# Editing a minibinder against UPF0145 protein CW703_07055

The target is UPF0145 protein CW703_07055, from the TACK group.

Target sequence: MVEVILATTEQIPGREIVEVLGVVSASVAMARWFGADLMAGIRDFFGGRVKEYEKLMRNATDEVFKKLAEEAKKMGANAVVGIKMFSPEIGGERRIGEVVAYGTAVKLKEI

Starting binder, 86 residues: SNDDSFYLLLFFLFAEKKGLSLIITYDIDEDDPDDVDQKGVILQDKNGNKDIVFDPNKDYSDEEKKKLAEEFMKKYEDDFKEAFLN

Modelled complex:
């Protein structure tokens, strides 16, 4: 088992970056869960309508972060820092989306 | 491909809005490329103070992860509402 740590910040307090390996990225298709549908699900959860938020389809965020960790491991990294995630805006009548995540693959000093 | 995928997106957006680091720990099996295990989910401030959603040193069932994520969101319900709904 190999540990890979993902962080949305460029530094992890208490951990030292000893090598920068480069950019790592991953993407997955996201069909219906972003934008207004996501915000409606959030409103339903906090409004006490638990069953409505459970109707949300599988979220691509888990998949894209797992893919990002796998790509970083292939580069010899034990961490990815400075992670950004975005979904390109798709106008018009189609609701086709993509979730993209990227960051800096690094080696953290072993503890 | 589990129910906890919705929670990761919320934690990511919450962390960005609150200026926190979202830290996710994965264990990856070198001999089985499909064996990627999410071990930990932590929100950490710039001073190193941690608020642990999933402890990376513990094993949880999928049902336990769902319950822990929901408890975290409800514990910080006002902060989540401020971040997303106002």
């Amino acid at each position: 088992m190999v540990e890979v740590i993902l962080a949305t910040t460029e530094q992890i307090p208490g951990r030292e970056i000893v090598e920068v390996l480069g950019v790592v990225s991953a993407s997955v298709a996201m069909a219906r869960w972003f934008g207004a549908d996501l915000m409606a699900g959030i409103r339903d959860f906090f409004g006490g309508r638990v069953k409505e938020y459970e109707k949300l389809m599988r979220n691509a965020t888990d998949e894209v972060f797992k893919k990002l960790a796998e790509e970083a491991k292939k580069m010899g990294a034990n961490a990815v820092v400075g992670i950004k995630m975005f979904s390109p805006e798709i106008g018009g009548e189609r609701r086709i989306g993509e979730v993209v995540a990227y960051g800096t693959a690094v080696k953290l000093k072993e503890i | 491909s589990n129910d906890d995928s919705f929670y990761l997106l919320l934690f990511f957006l919450f962390a960005e809005k609150k200026g926190l680091s979202l830290i996710i720990t994965y264990d990856i099996d070198e001999d089985d490329p499909d064996d990627v295990d999410q071990k930990g989910v932590i929100l950490q401030d710039k001073n190193g103070n941690k608020d642990i959603v999933f402890d990376p040193n513990k094993d949880y069932s999928d049902e336990e992860k769902k319950k822990l994520a929901e408890e975290f969101m409800k514990k910080y319900e006002d902060d989540f509402k401020e971040a997303f709904l106002n």

All structures and binding effects here are computed predictions, not measurements.

## 1. Positions 9, 22 and 27

The binder changes from L to A at position 9, L to R at 22 and D to G at 27. L9, in the first helix, touches target L38, N59 and T61. In the first strand, L22 pairs its backbone with target T8, and D27 lies against target M1, near the like-charged E3.

This variant is predicted to bind far more weakly than the starting design, which remains the working design. It has no reliable pose. Lost hydrophobic bulk or a glycine-loosened strand could each be responsible.

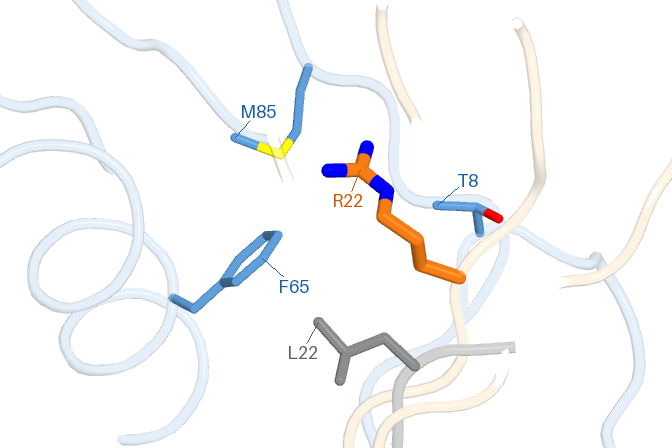
L to R at position 22 near target T8, F65 and M85, with the old side chain gray, the new one orange and target residues blue. Here and below, any dashes link polar atoms that lie close in one sampled model; the description keeps to bonds found in a majority of the models.

## 2. Position 3

The edit is D to V at position 3, a loop residue with no steady target contact.

Once it is made, the modelled interaction is strengthened, and this becomes the working design. V3 makes no steady contact either, and binder F6 loses touch with target L56, so the contacts don't explain the gain.

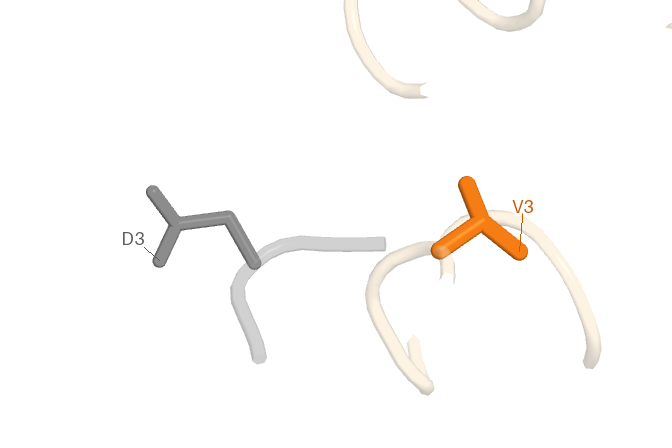
D to V at position 3, with the old binder laid onto the new pose and no target residue close enough to draw.

## 3. Positions 6, 21 and 66

This variant combines F to I at position 6, S to N at 21 and K to Q at 66. F6 rests against target F45, Y53 and M57, S21 hydrogen-bonds to target T9, and binder K66 has no steady partner.

With these edits, predicted binding is poorer. N21 keeps the T9 bond and adds bonds to the target backbone at T8, T9 and Q11, but I6 retains only F45. Losing the aromatic ring may outweigh the new bonds, though no edit is isolated.

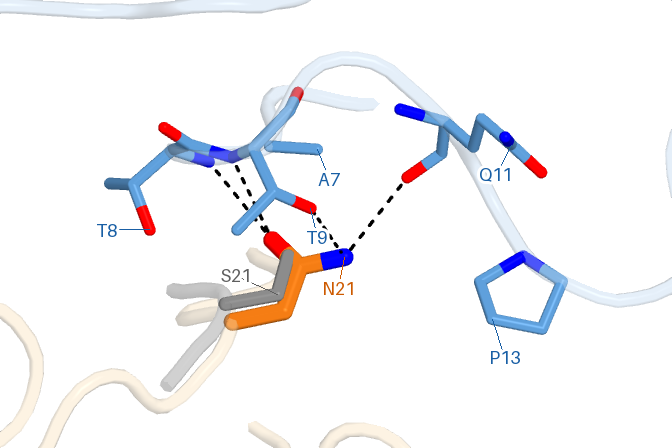
S to N at position 21, with target A7, T8, T9, Q11 and P13.

## 4. Positions 8, 22 and 26

The edits are L to Q at position 8, L to F at 22 and Y to H at 26. L8 grazes target F65, and L22 pairs with target T8. Y26 pairs its backbone with target V4 and sets its ring among L6, F65, K66 and A69.

As I read the prediction, this is a large loss for binding, with no dependable pose. Glutamine and histidine both bring polarity to hydrophobic contacts, a plausible cost, but F22 could also contribute.

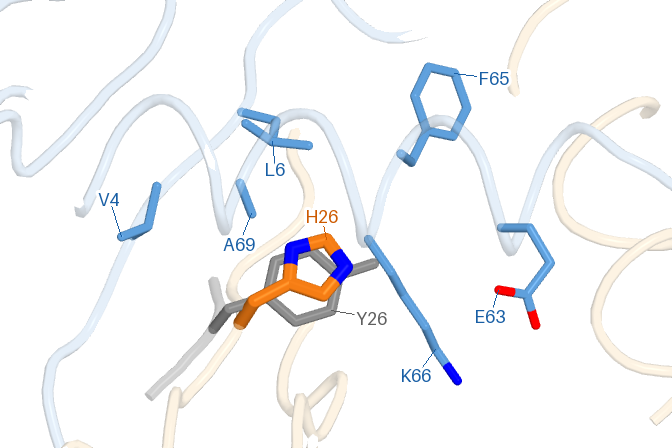
Y to H at position 26, with target V4, L6, E63, F65, K66 and A69.

## 5. Positions 6, 20 and 23

Next come F to M at position 6, L to E at 20 and I to K at 23. F6 meets target F45, Y53 and M57. L20 brushes target T8, and I23 lightly touches target I5, L6 and A7.

The variant is expected to bind far less strongly, and its placement is uncertain. Replacing hydrophobic residues with charges may disturb the binder's first strand, or the missing F6 ring may matter.

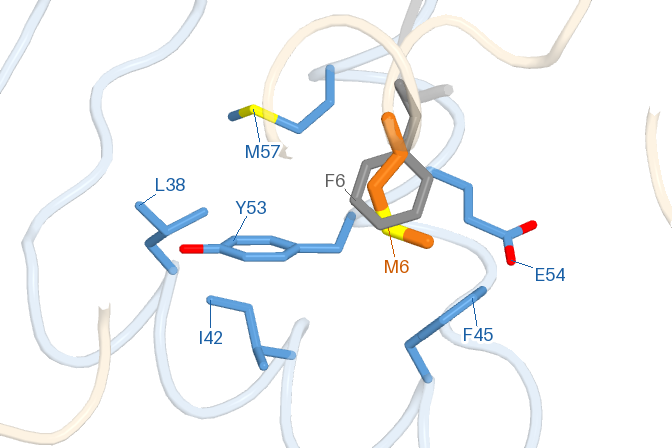
F to M at position 6, with target L38, I42, F45, Y53, E54 and M57.

## 6. Position 26

The edit is Y to W at position 26, whose ring nestles among target L6, F65, K66 and A69.

The tryptophan variant is predicted to show far weaker binding than the working design. No trustworthy pose emerges. Being aromatic is apparently not enough, and the larger ring may not fit beside the paired strands.

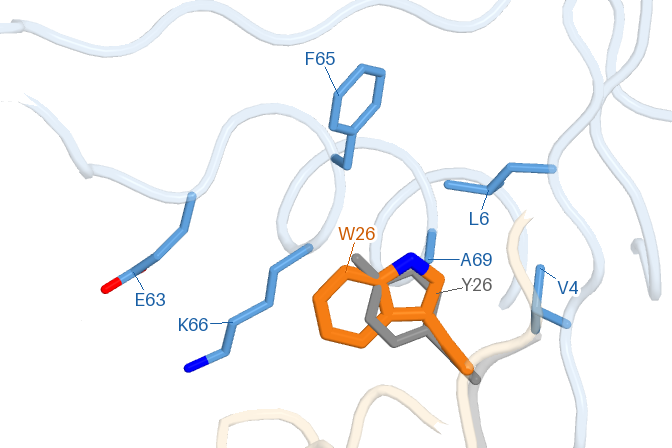
Y to W at position 26, with target V4, L6, E63, F65, K66 and A69.

## 7. Position 12

The edit is F to Y at position 12, where the first helix meets target T8, F65 and M85.

Once it is made, the computed interaction is about the same, and the working design keeps F12. Y12 holds T8 and M85, gives up F65 and hydrogen-bonds to the M85 backbone. The new bond and the lost packing may roughly cancel.

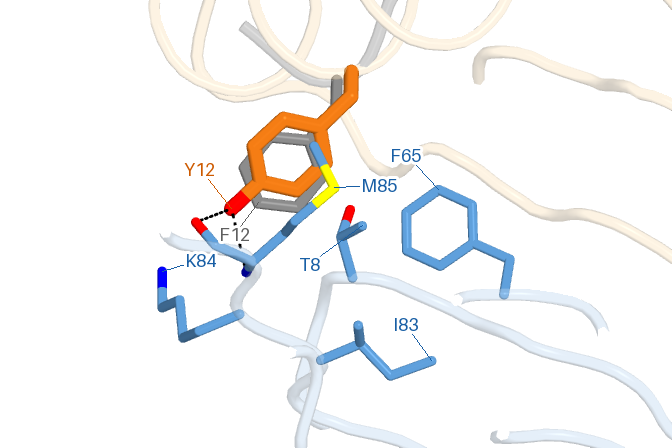
F to Y at position 12, with target T8, F65, I83, K84 and M85.

## 8. Position 77

The edit is E to D at position 77, a second-helix residue just within reach of target F46.

With aspartate there, binding is expected to be poorer. D77 has no steady contact. The lost touch is faint, so aspartate's weaker preference for helices may also count.

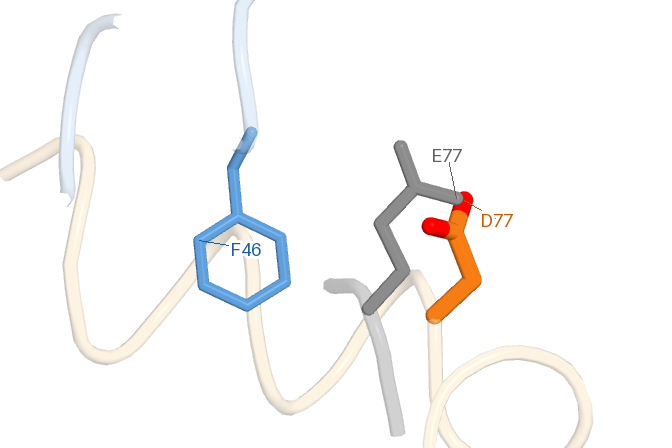
E to D at position 77, with target F46.

## 9. Position 7

The edit is Y to V at position 7, in the first helix. In the working design, Y7 has no steady target contact.

I read this as a predicted non-event for binding, and Y7 stays. V7 skims target Y53. Elsewhere, binder K66 gains a salt bridge to target E54, while binder F6 and L9 lose target F45 and L38, respectively. The large ring seems dispensable here.

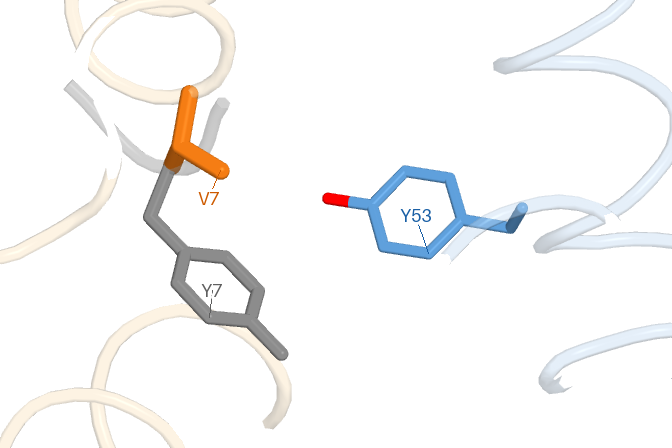
Y to V at position 7, with target Y53.

## 10. Positions 3, 16 and 23

The edits are V to I at position 3, E to K at 16 and I to A at 23. V3 has no steady contact, E16 grazes target K84, and I23 brushes target I5, L6 and A7.

This variant is predicted to bind far less strongly. I3 still has no partner, K16 loses K84, and A23 loses I5. Charge repulsion from K84 or a less well-supported strand could explain the drop.

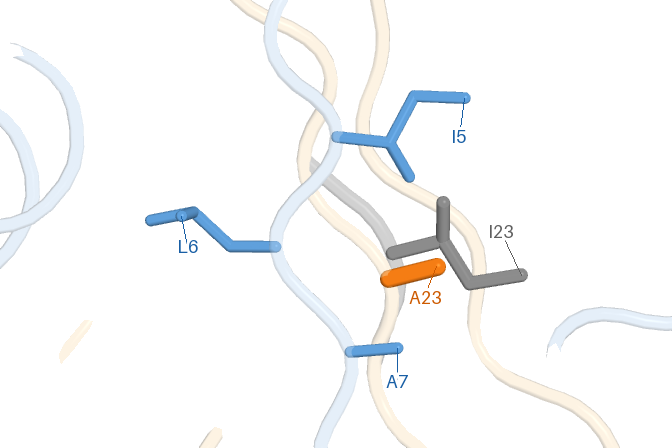
I to A at position 23, with target I5, L6 and A7.

## 11. Position 30

The edit is E to G at position 30, a loop residue resting against target V2.

The glycine variant is expected to show weaker binding. G30 makes a backbone hydrogen bond to target K73 but loses V2. That bond apparently cannot offset the missing side chain and a possibly floppier loop.

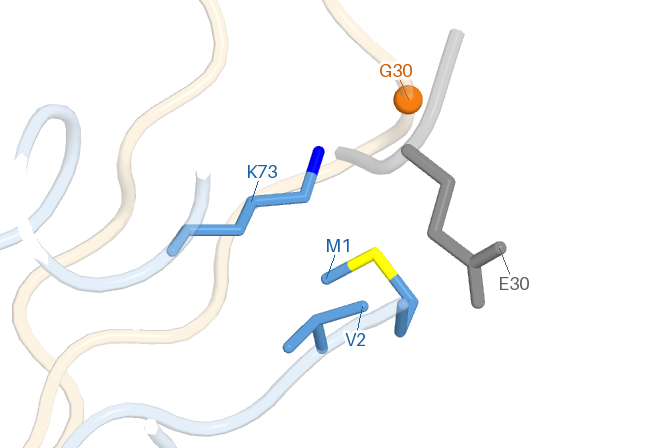
E to G at position 30, with target M1, V2 and K73.

## 12. Position 84

The edit is F to I at position 84, where the second helix leans on target M39 and I42.

Once it is made, the modelled interaction is undermined. I84 keeps I42 but loses M39, and binder F12 loses target F65, although binder E16 gains a salt bridge to target K84. Isoleucine is probably too short to span this hydrophobic patch.

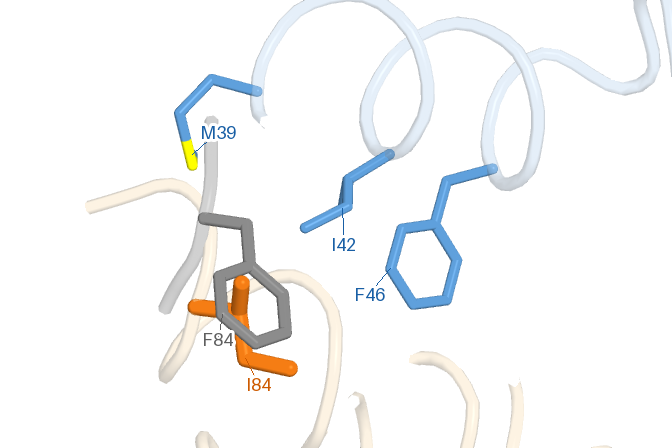
F to I at position 84, with target M39, I42 and F46.

## 13. Position 21

The edit is S to L at position 21, the strand residue that touches and hydrogen-bonds to target T9.

With leucine there, predicted binding is far poorer. L21 contacts target T9 and P13, but the hydrogen bond is gone, and binder Q44 loses P13. This spot seems to suit a small polar side chain better than hydrophobic bulk.

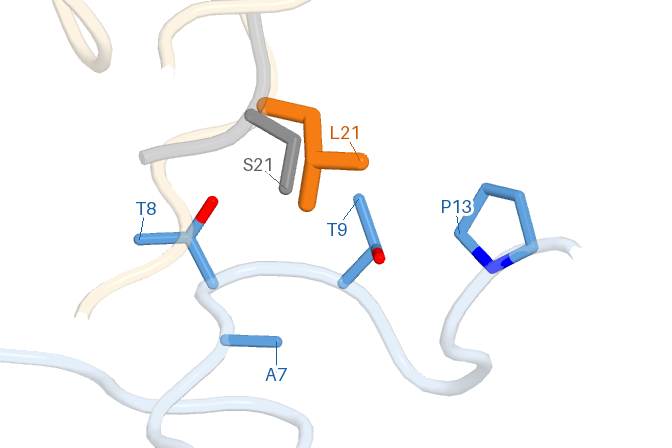
S to L at position 21, with target A7, T8, T9 and P13.

## 14. Position 26

The edit is Y to V at position 26, replacing the ring that sits against target L6, F65, K66 and A69.

To my eye, the prediction marks a large loss for binding. The variant finds no reliable pose. Valine suits strands but probably cannot reach across this surface. With the tryptophan result, this suggests a close fit to tyrosine's size and shape.

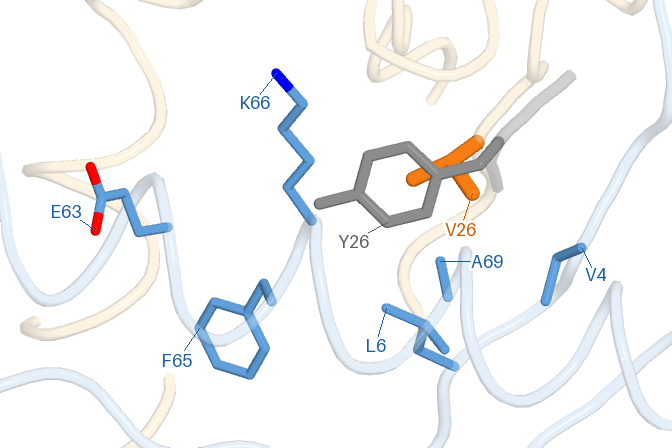
Y to V at position 26, with target V4, L6, E63, F65, K66 and A69.

## 15. Positions 10, 12 and 73

The edits are L to I at position 10, F to Y at 12 and M to Y at 73. L10 touches target I42, F12 meets target T8, F65 and M85, and M73, in the second helix, rests on target F45.

This variant is predicted to bind far more strongly and becomes the working design, carrying all three edits. I10 adds target F46 to I42, and Y73 contacts F46 in place of F45. Y12 again trades F65 for a bond to the M85 backbone. Binder L13 gains target M39 and I42, and binder L8 gains target T61.

Tyrosine at 12 made little difference alone, so better packing around F46 is a likely reason, though neither I10 nor Y73 can be credited separately.

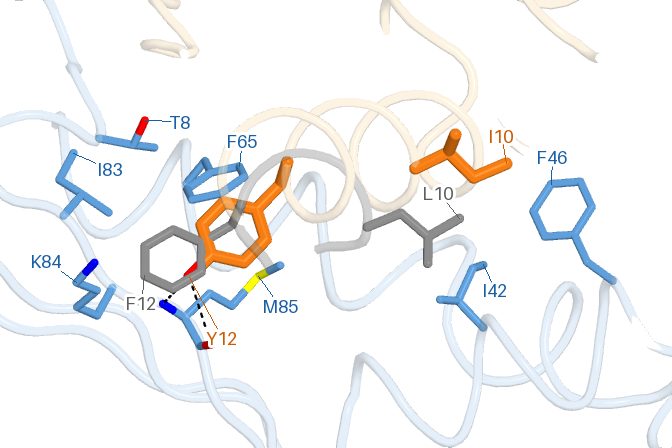
F to Y at position 12 and L to I at 10, with target T8, I42, F46, F65, I83, K84 and M85.

## 16. Position 85

The edit is L to F at position 85, which lies against target F46 at the end of the second helix.

The phenylalanine variant is expected to show weaker binding than the working design. F85 keeps F46 and adds target R43, but binder I10 loses both I42 and F46. The larger ring may crowd a cluster that already fits well.

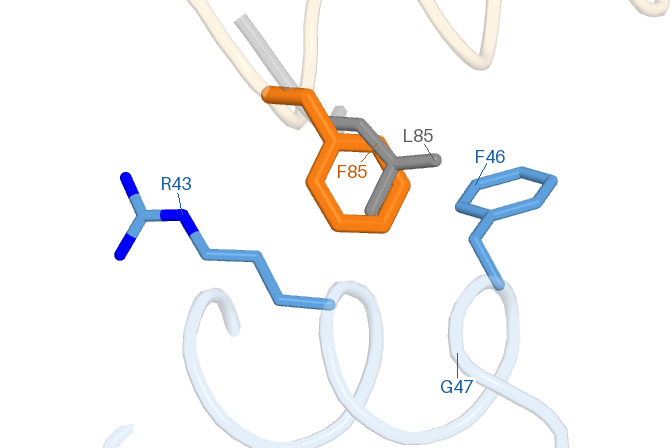
L to F at position 85, with target R43, F46 and G47.

## 17. Positions 9, 26 and 33

The edits are L to M at position 9, Y to E at 26 and P to A at 33. L9 now touches target Y53, M57 and T61, Y26 sits among target L6, F65, K66 and A69, and P33 grazes target E70.

Once they are made, the computed interaction is badly undermined. M9 swaps Y53 for target L38 and M85, and A33 still grazes E70. E26 keeps its backbone pairing with target V4 but loses F65 and K66. Given the earlier single edits at 26, the missing ring is my main suspect.

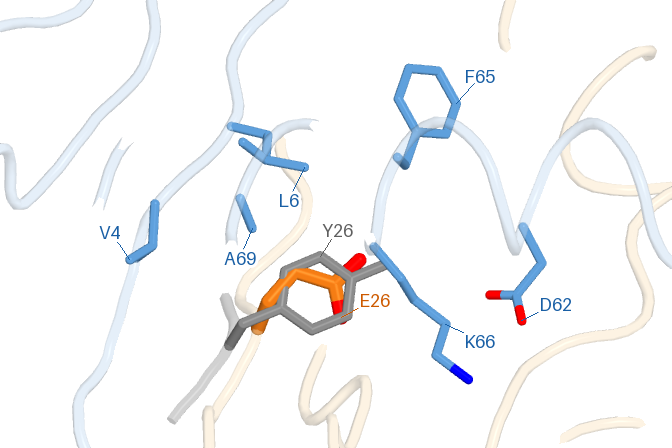
Y to E at position 26, with target V4, L6, D62, F65, K66 and A69.

## 18. Positions 12, 16 and 34

The edits are Y to S at position 12, E to D at 16 and D to F at 34. Y12 touches target T8 and M85 and bonds to the M85 backbone. E16 forms a salt bridge with target K84, and D34 sits near the like-charged target E70.

With these edits, modelled binding is far poorer. D16 keeps the bridge, F34 brushes target K66, and S12 makes only glancing contact with target F65 and M85. Removing the ring at 12 probably leaves a gap, although the other edits may contribute.

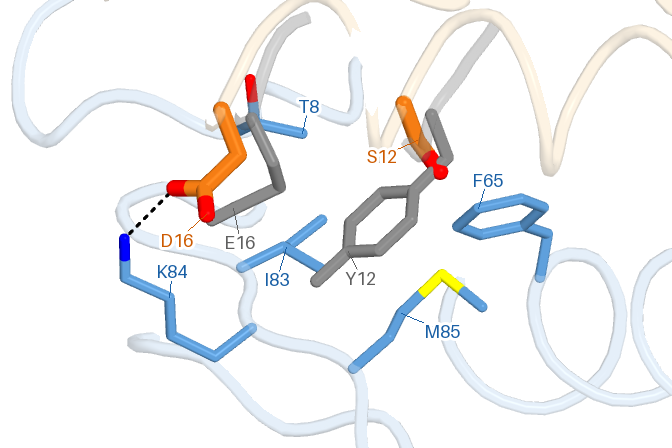
Y to S at position 12 and E to D at 16, with target T8, F65, I83, K84 and M85.

## 19. Positions 4, 10 and 73

The edits are D to S at position 4, I to P at 10 and Y to F at 73. D4 forms a salt bridge with target R58, I10 touches target I42 and F46, and Y73 also meets F46.

As I see it, this is a large predicted loss for binding. S4 loses the bridge and only skims target N59 and D62, while P10 and F73 have no steady contacts. Proline may distort the first helix, but its effect can't be separated from the others.

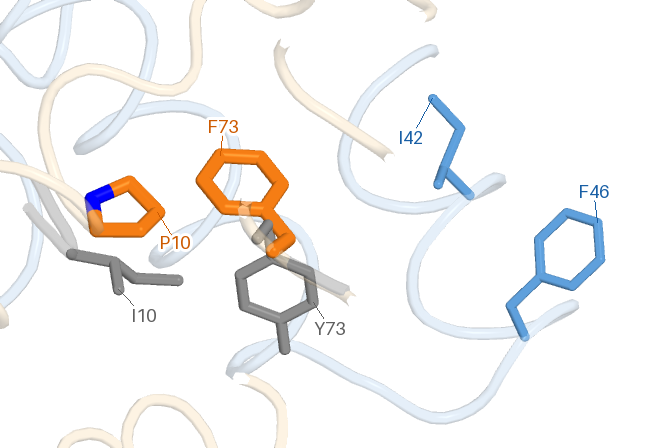
I to P at position 10 and Y to F at 73, with target I42 and F46.

## What this target wants

The best design is variant 15, with a confidently modelled interface and far stronger predicted binding than the start. It carries D to V at position 3, L to I at 10, F to Y at 12 and M to Y at 73.

Final sequence: SNVDSFYLLIFYLFAEKKGLSLIITYDIDEDDPDDVDQKGVILQDKNGNKDIVFDPNKDYSDEEKKKLAEEFYKKYEDDFKEAFLN

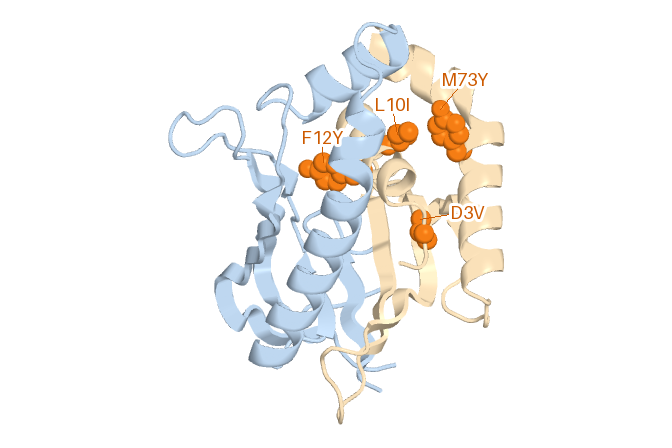
The whole final complex, with the target pale blue, the binder pale orange and side chains that differ from the start as orange spheres.

The predictions favor a binder strand whose positions 22, 24, 26 and 28 pair with the backbone of target T8, L6, V4 and V2. Along it, they favor tyrosine at 26, against target L6, F65, K66 and A69, and a small hydrogen-bonding residue at 21, beside target T9.

They also favor hydrophobic helix faces. Binder F6 and L9 meet target Y53 and its neighbours, while I10, L13, Y73, F84 and L85 cover the patch formed by target M39, I42 and F46. Either phenylalanine or tyrosine suits position 12, against target M85. Acidic residues at 4 and 16 complement target R58 and K84, though neither is tested alone. Valine is preferred to aspartate at 3, for unclear reasons.

The single edits to avoid are tryptophan or valine at 26, leucine at 21, glycine at 30, aspartate at 77, isoleucine at 84 and phenylalanine at 85. The combined edits also argue, less directly, against losing the rings at 6 and 12 or putting proline in the first helix.